Reading a nanobody interface on a helix-turn-helix regulator

A glutamate, its negative charge set on a helix among hydrophobic neighbours, is the most distinctive residue of this site. The target is a helix-turn-helix transcriptional regulator from Bacillaceae, possibly one domain of it, and the binder is a nanobody. All structures here are modelled, and each effect comes from a computed assessment of the interface, not a measurement.

Target: MVKSLGFRIQQLRKEKGFTQSFVAKKIGYKYSSIISEIESDKKKISAEKLYLLSEIFDVDINEFYKDEKSQNENILI

Starting binder: DVQLQESGGGLVQAGGSLRLSCAASGSVETIINRGWWRQAPGKEREFVARIGVDDRTKLADSVKGRFTISIDSAENTLALQMNRLKPEDTAVYYCFALMVGKYWGQGTQVTVSS

Predicted structure:
């Protein structure tokens, strides 16, 4: 099953132990509901804010795009 | 936005120590990571050390075991403890903060004489 970008963001956030509110504040959002919407794929996230997430989570940005299809073919955006 | 002010640079003999400080003011609660970069004459700016949101640190291989990065949260001050200094550590050291935006200090000169 292909995992969405929102799913990967939530997976990494939970793995690192961060709340949605904490992450929202760090990437310039006032309300944690925006993070919830991004994680459920109801809202898209800009490349700039995705970069900030990679720094918050201390991971390579490619970790957001790992799924069964992309692991062998490089990440396409 | 934030303002960054470095201090603590100077002249030191090889084998000596220095402690750099970087005071941050403004919207400091939104900072994602902070760190130090340095630039020697005729070279590109290079990474030295950073500290992240959960106090995880990363240091350049050239300074591991000699430099330590920390934050004094009470004074909102980033520190770089530099021990066993070498002439090749001579550079202007810049404080850096990542947030929604990138912010740099003015730089502080560190000179290590042999």
């Amino acid at each position: 099953m292909v995992k969405s970008l929102g799913f990967r963001i939530q997976q990494l956030r939970k793995e690192k132990g961060f709340t949605q509110s904490f992450v929202a504040k760090k990437i310039g959002y006032k309300y944690s509901s925006i993070i919830s919407e991004i994680e459920s794929d109801k809202k898209k996230i800009s490349a700039e804010k995705l970069y900030l997430l990679s720094e918050i989570f201390d991971v390579d940005i490619n970790e957001f795009y790992k799924d069964e299809k992309s692991q062998n073919e490089n990440i396409l955006i | 936005d934030v303002q960054l002010q470095e201090s603590g640079g100077g002249l030191v003999q090889a084998g000596g120590s220095l402690r750099l400080s970087c005071a941050a003011s403004g919207s400091v609660e939104t900072i994602i990571n902070r760190g130090w970069w340095r630039q020697a004459p005729g070279k590109e700016r290079e990474f030295v050390a950073r500290i992240g949101v959960d106090d995880r640190t990363k240091l350049a291989d050239s300074v591991k075991g000699r430099f330590t990065i920390s934050i004094d949260s009470a004074e909102n001050t980033l520190a770089l403890q530099m021990n066993r200094l070498k002439p090749e550590d001579t550079a202007v050291y810049y404080c850096f903060a990542l947030m929604v935006g990138k912010y740099w200090g003015q730089g502080t000169q560190v000179t290590v004489s042999s």

Numbering is sequential along each chain, with no antibody scheme. The glutamate is the target's Glu55, which shares a helix with Tyr51, Leu52 and Ile56. Another target helix carries Phe22, Lys25, Lys26 and Ile27, while Phe18 and Asp58 lie in loops. Every replacement is in the binder and is made on the reference, the best design so far.

Q: In trial 1, would I32V, R50L and R56F help or hurt the predicted interaction?

A: Hurt, badly. In the reference, CDR1's Ile32 packs against target Lys26, Leu52, Glu55 and Ile56, and CDR2's Arg50 and Arg56 form salt bridges with target Asp58. The variant has no reliable pose, so its contacts are unknown. Shortening Ile32 and removing both charges are each plausible causes.

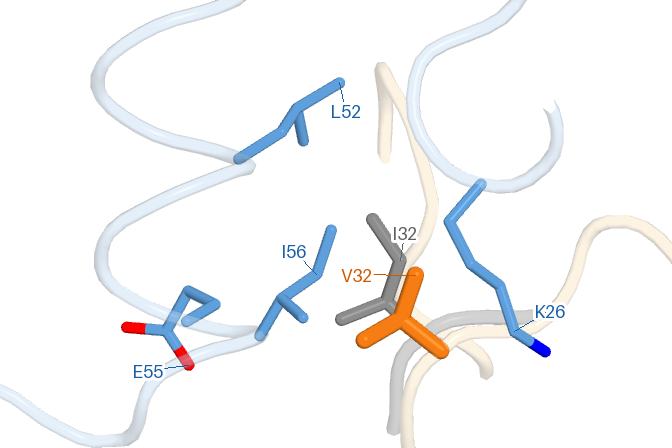
I32V overlaid on the reference pose by target Lys26, Leu52, Glu55 and Ile56, with the old side chain gray, the new one orange and target residues blue. The close-ups each come from a single predicted structure, whose polar contacts are dashed; a bond that most other predictions lack is treated as absent in the text.

Q: What happens to predicted affinity in trial 2, with T30E, I31P, I32M and V53L?

A: It falls sharply, and the binder cannot be placed with confidence. Ile31 makes a backbone hydrogen bond to target Lys26, which proline could disturb by constraining the loop. Methionine reshapes position 32, leucine alters Val53's fit against target Phe18 and Phe22, and glutamate replaces a marginal contact. Their effects cannot be separated.

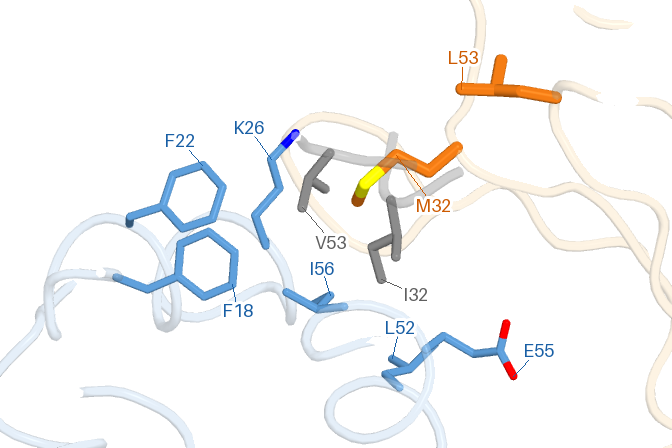
I32M and V53L with target Phe18, Phe22, Lys26, Leu52, Glu55 and Ile56.

Q: Up, down or flat: how does trial 3, with E29D, N33V, V53I and G101N, affect modelled binding?

A: Far down, with no dependable pose. The reference's Asn33 hydrogen-bonds to target Glu55, and valine has no polar group to offer that carboxylate. This is a possible cause, though the changes at Glu29 and Val53 also touch the interface. Gly101 has no steady contact.

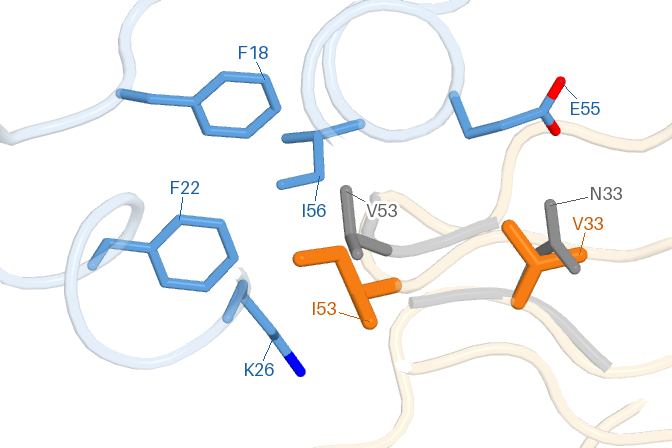
V53I and N33V overlaid on the reference pose near target Phe18, Phe22 and Glu55.

Q: True or false: in trial 4, E29R, I32G and R56Q boost predicted affinity.

A: False; it drops steeply and the pose is uncertain. Glycine removes the whole side chain with which Ile32 spans two target helices. Arginine at 29 could be repelled by target Lys25 and Lys26, and glutamine cannot keep Arg56's salt bridge to target Asp58.

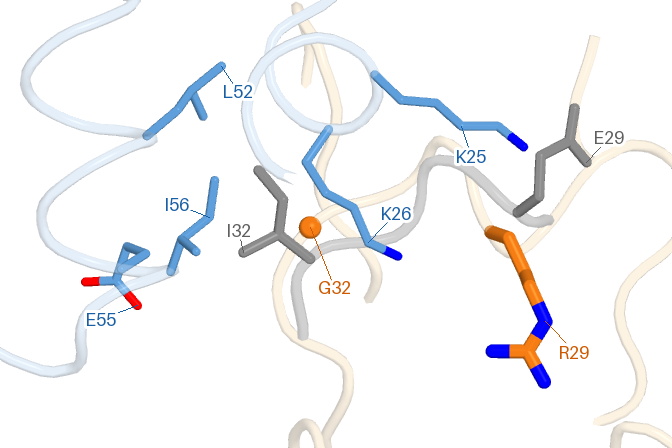
I32G and E29R overlaid on the reference pose near target Lys25, Lys26, Leu52 and Ile56.

Q: True or false: trial 5, with T30A, I32V, N33D and D54E, is predicted to bind less tightly than the reference.

A: True, much less tightly, and no convincing complex emerges. Thr30 and Asp54 only graze the target, so the likelier causes are the smaller side chain at 32 and the aspartate at 33, which would face target Glu55 with a like charge.

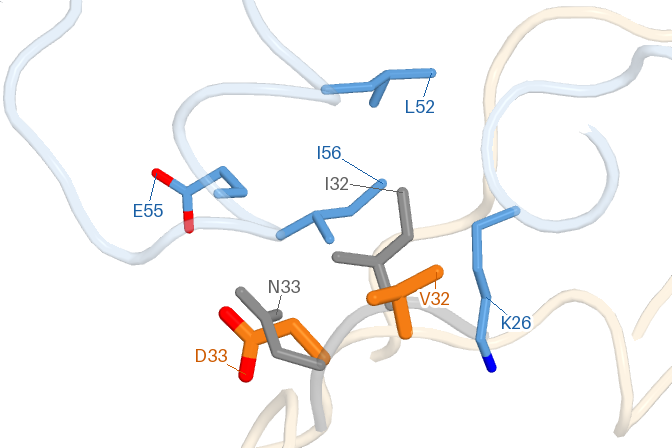
I32V and N33D overlaid on the reference pose by target Lys26, Leu52, Glu55 and Ile56.

Q: Which direction does computed binding move in trial 6, with I31T, R56S and V100S?

A: Steeply downward, leaving the placement unresolved. CDR3's Val100 rests on target Ile27, a hydrophobic contact that serine suits poorly, and serine at 56 gives up the charge pairing with target Asp58. Ile31 bonds through its backbone, which threonine could in principle preserve.

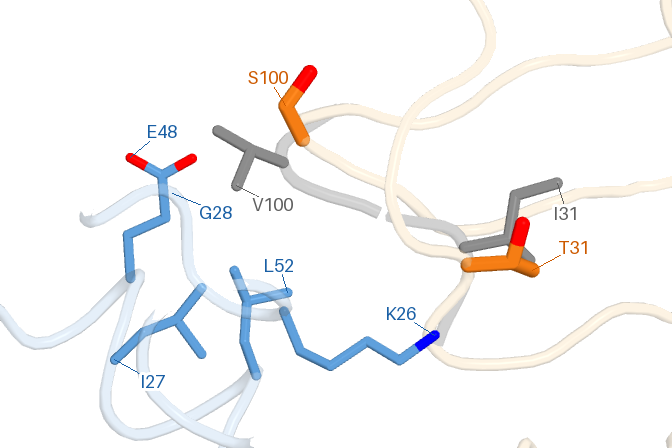
V100S and I31T overlaid on the reference pose near target Lys26, Ile27 and Leu52.

Q: In trial 7, are I31Y, V53Y, L98F and V100F expected to help or hurt the interaction?

A: Hurt, greatly, with no trustworthy pose. Four aliphatic side chains become rings. In the reference, Leu98 already fits against target Tyr51, Leu52 and Glu55, and both valines lie on hydrophobic partners, so crowding is a reasonable inference.

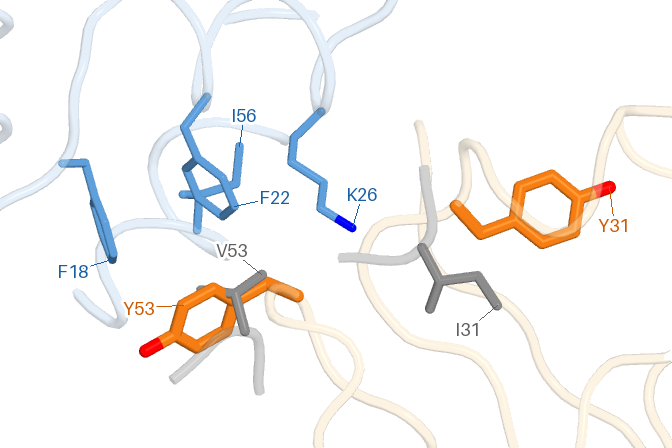
V53Y and I31Y with target Phe18, Phe22, Lys26 and Ile56.

Q: What happens to modelled affinity when trial 8 introduces I32Y, V53L and R56N?

A: It falls a long way, and the binder finds no settled position. Tyrosine may be too bulky for Ile32's place between the target helices. Leucine shifts the branch point facing target Phe18 and Phe22, and asparagine removes a charge beside target Asp58.

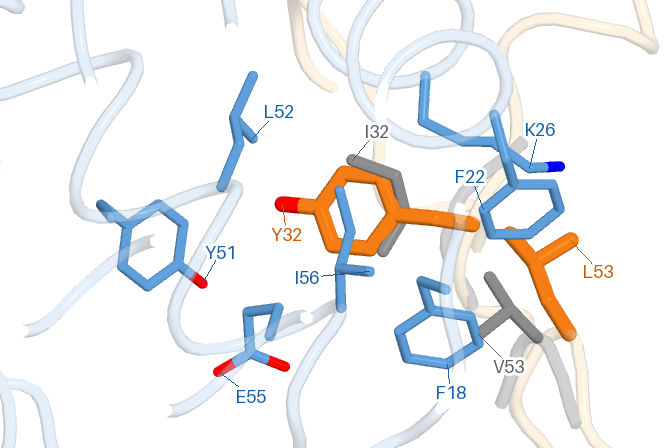
I32Y and V53L overlaid on the reference pose near target Phe18, Phe22, Leu52 and Ile56.

Q: Up, down or flat: what do E29D, R50Y and R56I do to predicted binding in trial 9?

A: Down, by a wide margin, with no credible pose. Aspartate keeps Glu29's charge, but both arginines that pair with target Asp58 become neutral. Since Ile32 is untouched, this suggests that positive charge in CDR2 matters in its own right.

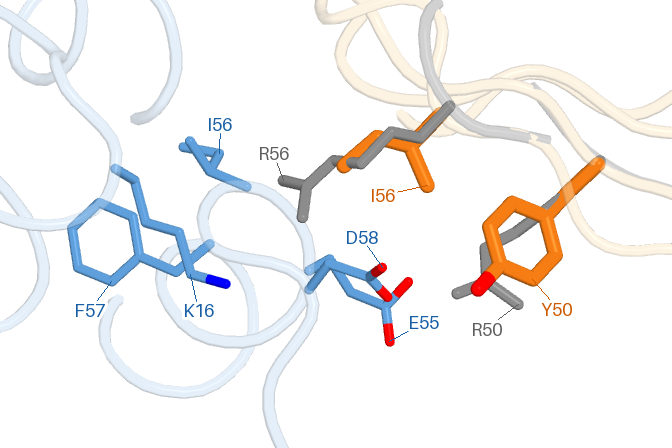
R50Y and R56I overlaid on the reference pose near target Lys16, Glu55 and Asp58.

Q: True or false: T30I, R56M, L98W and V100T raise computed affinity in trial 10.

A: False; it goes far down, and the new contacts cannot be read. Tryptophan may overfill Leu98's spot beside target Tyr51 and Leu52. Threonine brings a hydroxyl to target Ile27, and methionine cannot form Arg56's salt bridge. The part played by T30I is unknown.

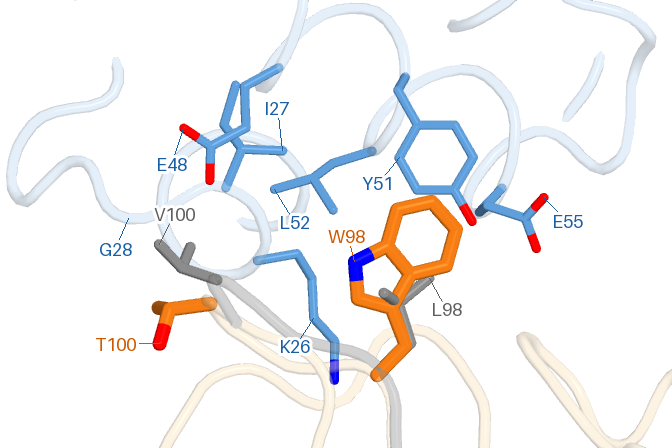
L98W and V100T overlaid on the reference pose near target Ile27, Tyr51, Leu52 and Glu55.

Q: True or false: trial 11, with T30L, K58R and G101N, is expected to bind less tightly than the reference.

A: False; it is predicted to bind far more tightly, and becomes the reference. Where Thr30 only brushed the target's lysines, Leu30 packs on target Lys25, whose long side chain offers a nonpolar surface. The binder's Lys58 had no steady partner, whereas Arg58 forms a salt bridge with target Asp58, which Arg56 stops doing. Asn101, like the glycine, makes no steady contact. The new packing and the new bridge probably contribute, but neither is tested alone.

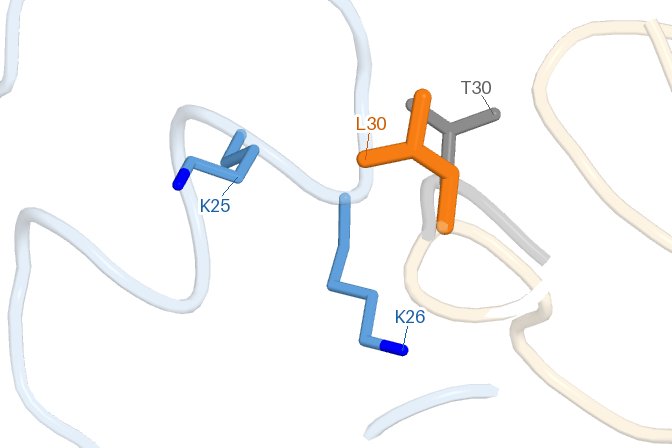
T30L beside target Lys25 and Lys26.

Q: Which direction does predicted binding move in trial 12, with I32V, R56F, R58Y and L98V?

A: Sharply downward, and the pose becomes unreliable. Tyrosine forfeits Arg58's new bridge to target Asp58, and phenylalanine removes another positive charge nearby. The two valines shorten side chains that pack on target Leu52 and Glu55, so both charge and packing may suffer.

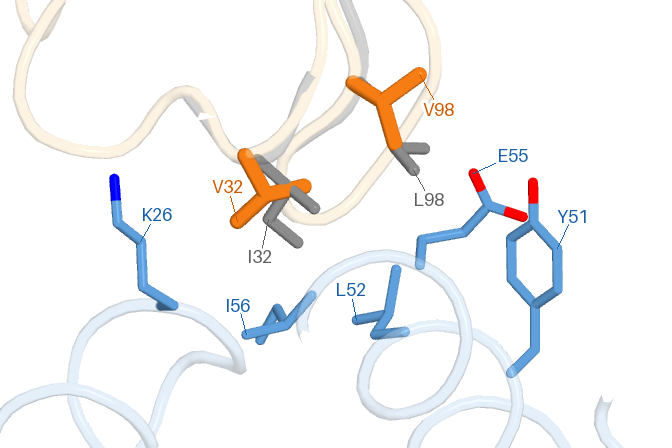
I32V and L98V overlaid on the reference pose by target Tyr51, Leu52, Glu55 and Ile56.

Q: In trial 13, would R34I, V53I, D54L and D55G help or hurt the modelled interaction?

A: Help, and this variant is the new reference. Ile53 keeps valine's contacts with target Phe18 and Phe22 and also reaches target Ile56. Leu54 packs on Phe18, where aspartate had no steady contact. Binder Arg56 regains its bridge to target Asp58 and leaves the like charge of target Lys16. Positions 34 and 55 make no steady contact before or after. Fuller cover of the hydrophobic patch is a likely explanation. V53I also appears in trial 3, so a losing set can contain a replacement that works in other company.

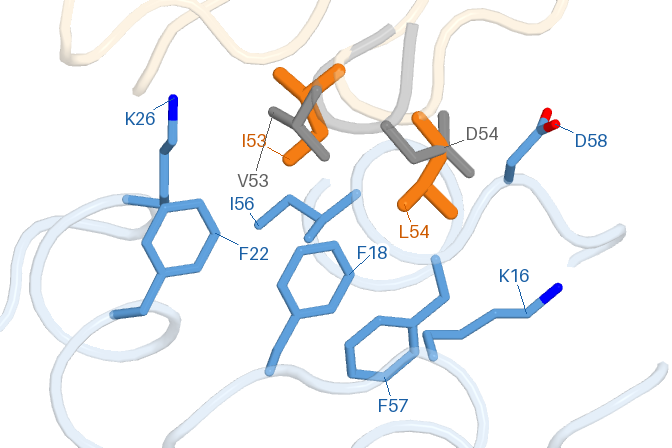
V53I and D54L with target Lys16, Phe18, Phe22, Ile56 and Asp58.

Q: What happens to computed affinity with E29T, I32L and R58L in trial 14?

A: It falls heavily, with no well-defined complex. Leucine matches Ile32 in size but branches differently, which may matter against target Leu52, Glu55 and Ile56. However, Arg58's salt bridge and Glu29's charge are removed too, so shape cannot take the blame alone.

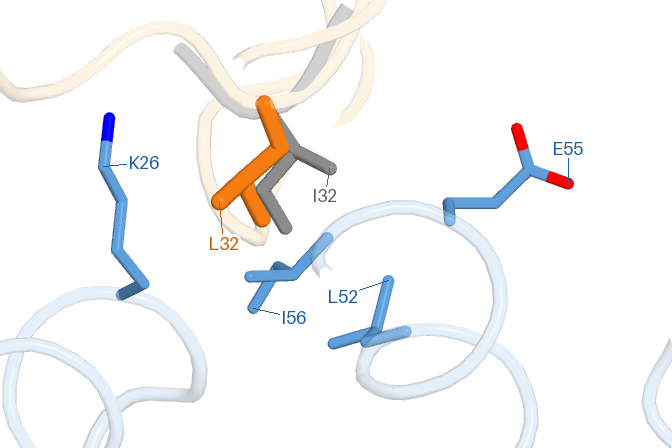
I32L overlaid on the reference pose by target Lys26, Leu52, Glu55 and Ile56.

Q: Up, down or flat: how do I31E, L54V, R56D and V100Y affect predicted binding in trial 15?

A: Far down, and the placement is doubtful. Aspartate at 56 would turn attraction to target Asp58 into repulsion. Valine shortens Leu54's reach to target Phe18, tyrosine may crowd target Ile27, and glutamate adds a charge where Ile31 bonds to target Lys26.

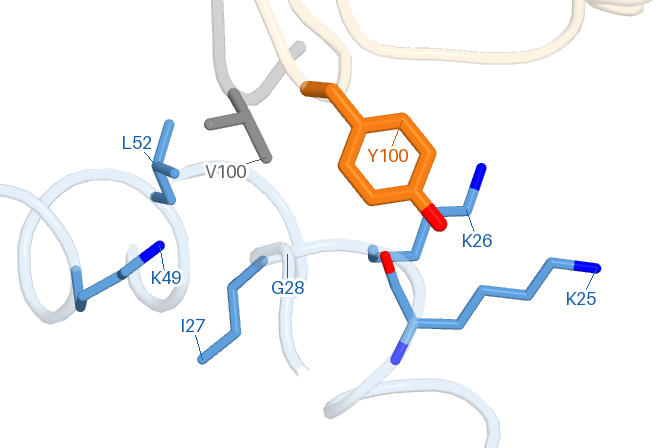
V100Y overlaid on the reference pose near target Lys26, Ile27 and Leu52.

Q: True or false: E29D, N33T and R56K boost modelled affinity in trial 16.

A: False; it stays about level, and the reference is unchanged. Asp29 keeps the backbone bond to target Lys26 and adds a salt bridge to target Lys25. Meanwhile, Thr33 loses Asn33's hydrogen bond and only skims target Glu55, and Lys56 touches target Asp58 without arginine's salt bridge. Gains and losses may cancel.

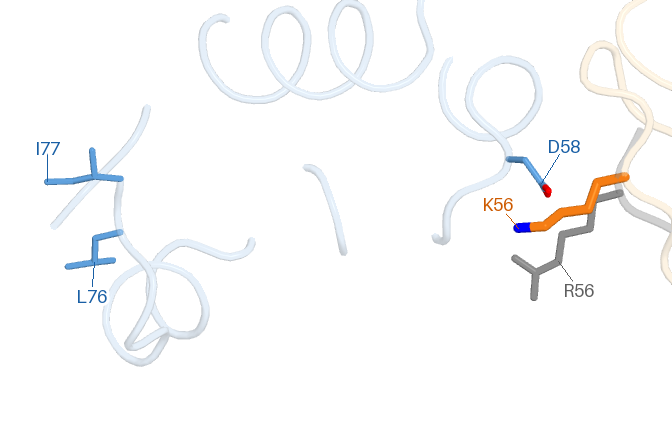
R56K with target Asp58, Leu76 and Ile77.

Q: True or false: trial 17, with E29D, N33T, T57A and K102P, is predicted to bind less tightly than the reference.

A: False; it is modelled as tighter, and becomes the reference. Asp29 again bridges to target Lys25, Thr33 trades the hydrogen bond for packing on target Glu55, and Leu54 now also reaches target Phe57. Keeping Arg56 may explain the advantage over trial 16. T57A and K102P could also act indirectly, although neither position contacts the target steadily.

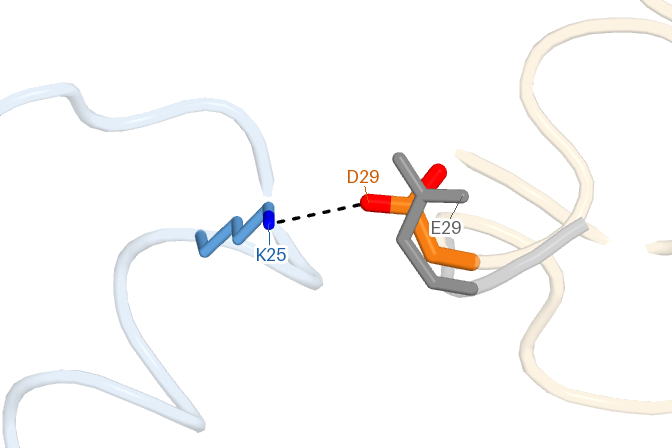
E29D beside target Lys25.

Q: Which direction does expected binding move in trial 18, with T33K, I53V, R56Y and M99V?

A: Downward, so the reference stands. Lys33 keeps the packing on target Glu55 and adds salt bridges to it and target Asp58. Yet Tyr56 hardly reaches Asp58, and binder Arg58 loses its bridge there too. Val53 gives up Ile53's contacts with target Phe22 and Lys26, while position 99 stays marginal. The new bridges apparently do not repay these losses.

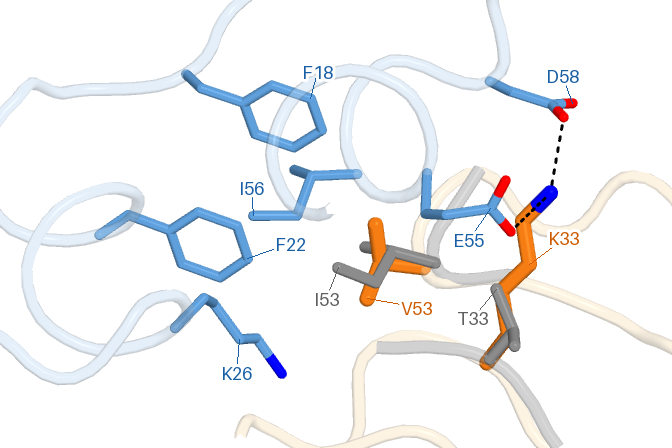
I53V and T33K with target Phe18, Phe22, Lys26, Glu55, Ile56 and Asp58.

The best design overall is that of trial 17, which carries the replacements of trials 11, 13 and 17. It has a confidently modelled interface and is predicted to bind far better than the start.

Final binder: DVQLQESGGGLVQAGGSLRLSCAASGSVDLIITIGWWRQAPGKEREFVARIGILGRARLADSVKGRFTISIDSAENTLALQMNRLKPEDTAVYYCFALMVNPYWGQGTQVTVSS

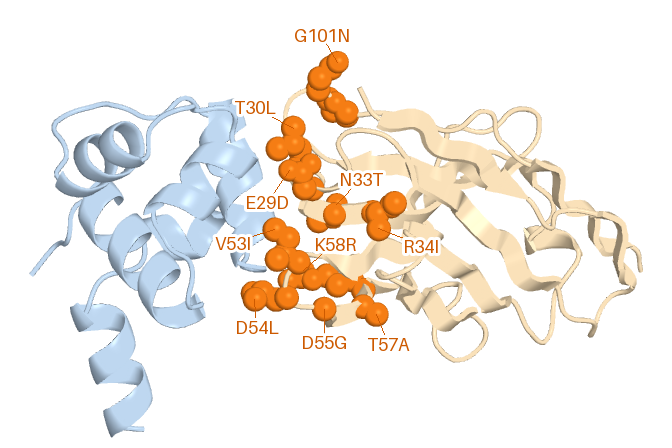
The whole final complex, with the target pale blue, the binder pale orange and side chains that differ from the start as orange spheres.

Against this target, the predictions favor aliphatic packing flanked by complementary charges. The binder's Ile32 spans target Lys26, Leu52, Glu55 and Ile56, Leu98 lies on Tyr51, Leu52 and Glu55, and Val100 covers Ile27. Binder Ile53 and Leu54 cover the patch around target Phe18. Near the target's lysines, the favored residues are Asp29 and Leu30 against Lys25, with the backbones of 29 and 31 bonded to Lys26. The acidic side suits arginines, with binder Arg56 and Arg58 on target Asp58 and Arg50 now on target Glu55, which Thr33 also packs against.

The predictions disfavor sets of replacements that remove those arginines, put acids beside target Glu55 or Asp58, introduce rings at the aliphatic contacts, or change Ile32, Leu98 or Val100. Because every trial changes several residues, these preferences are inferences from groups of replacements.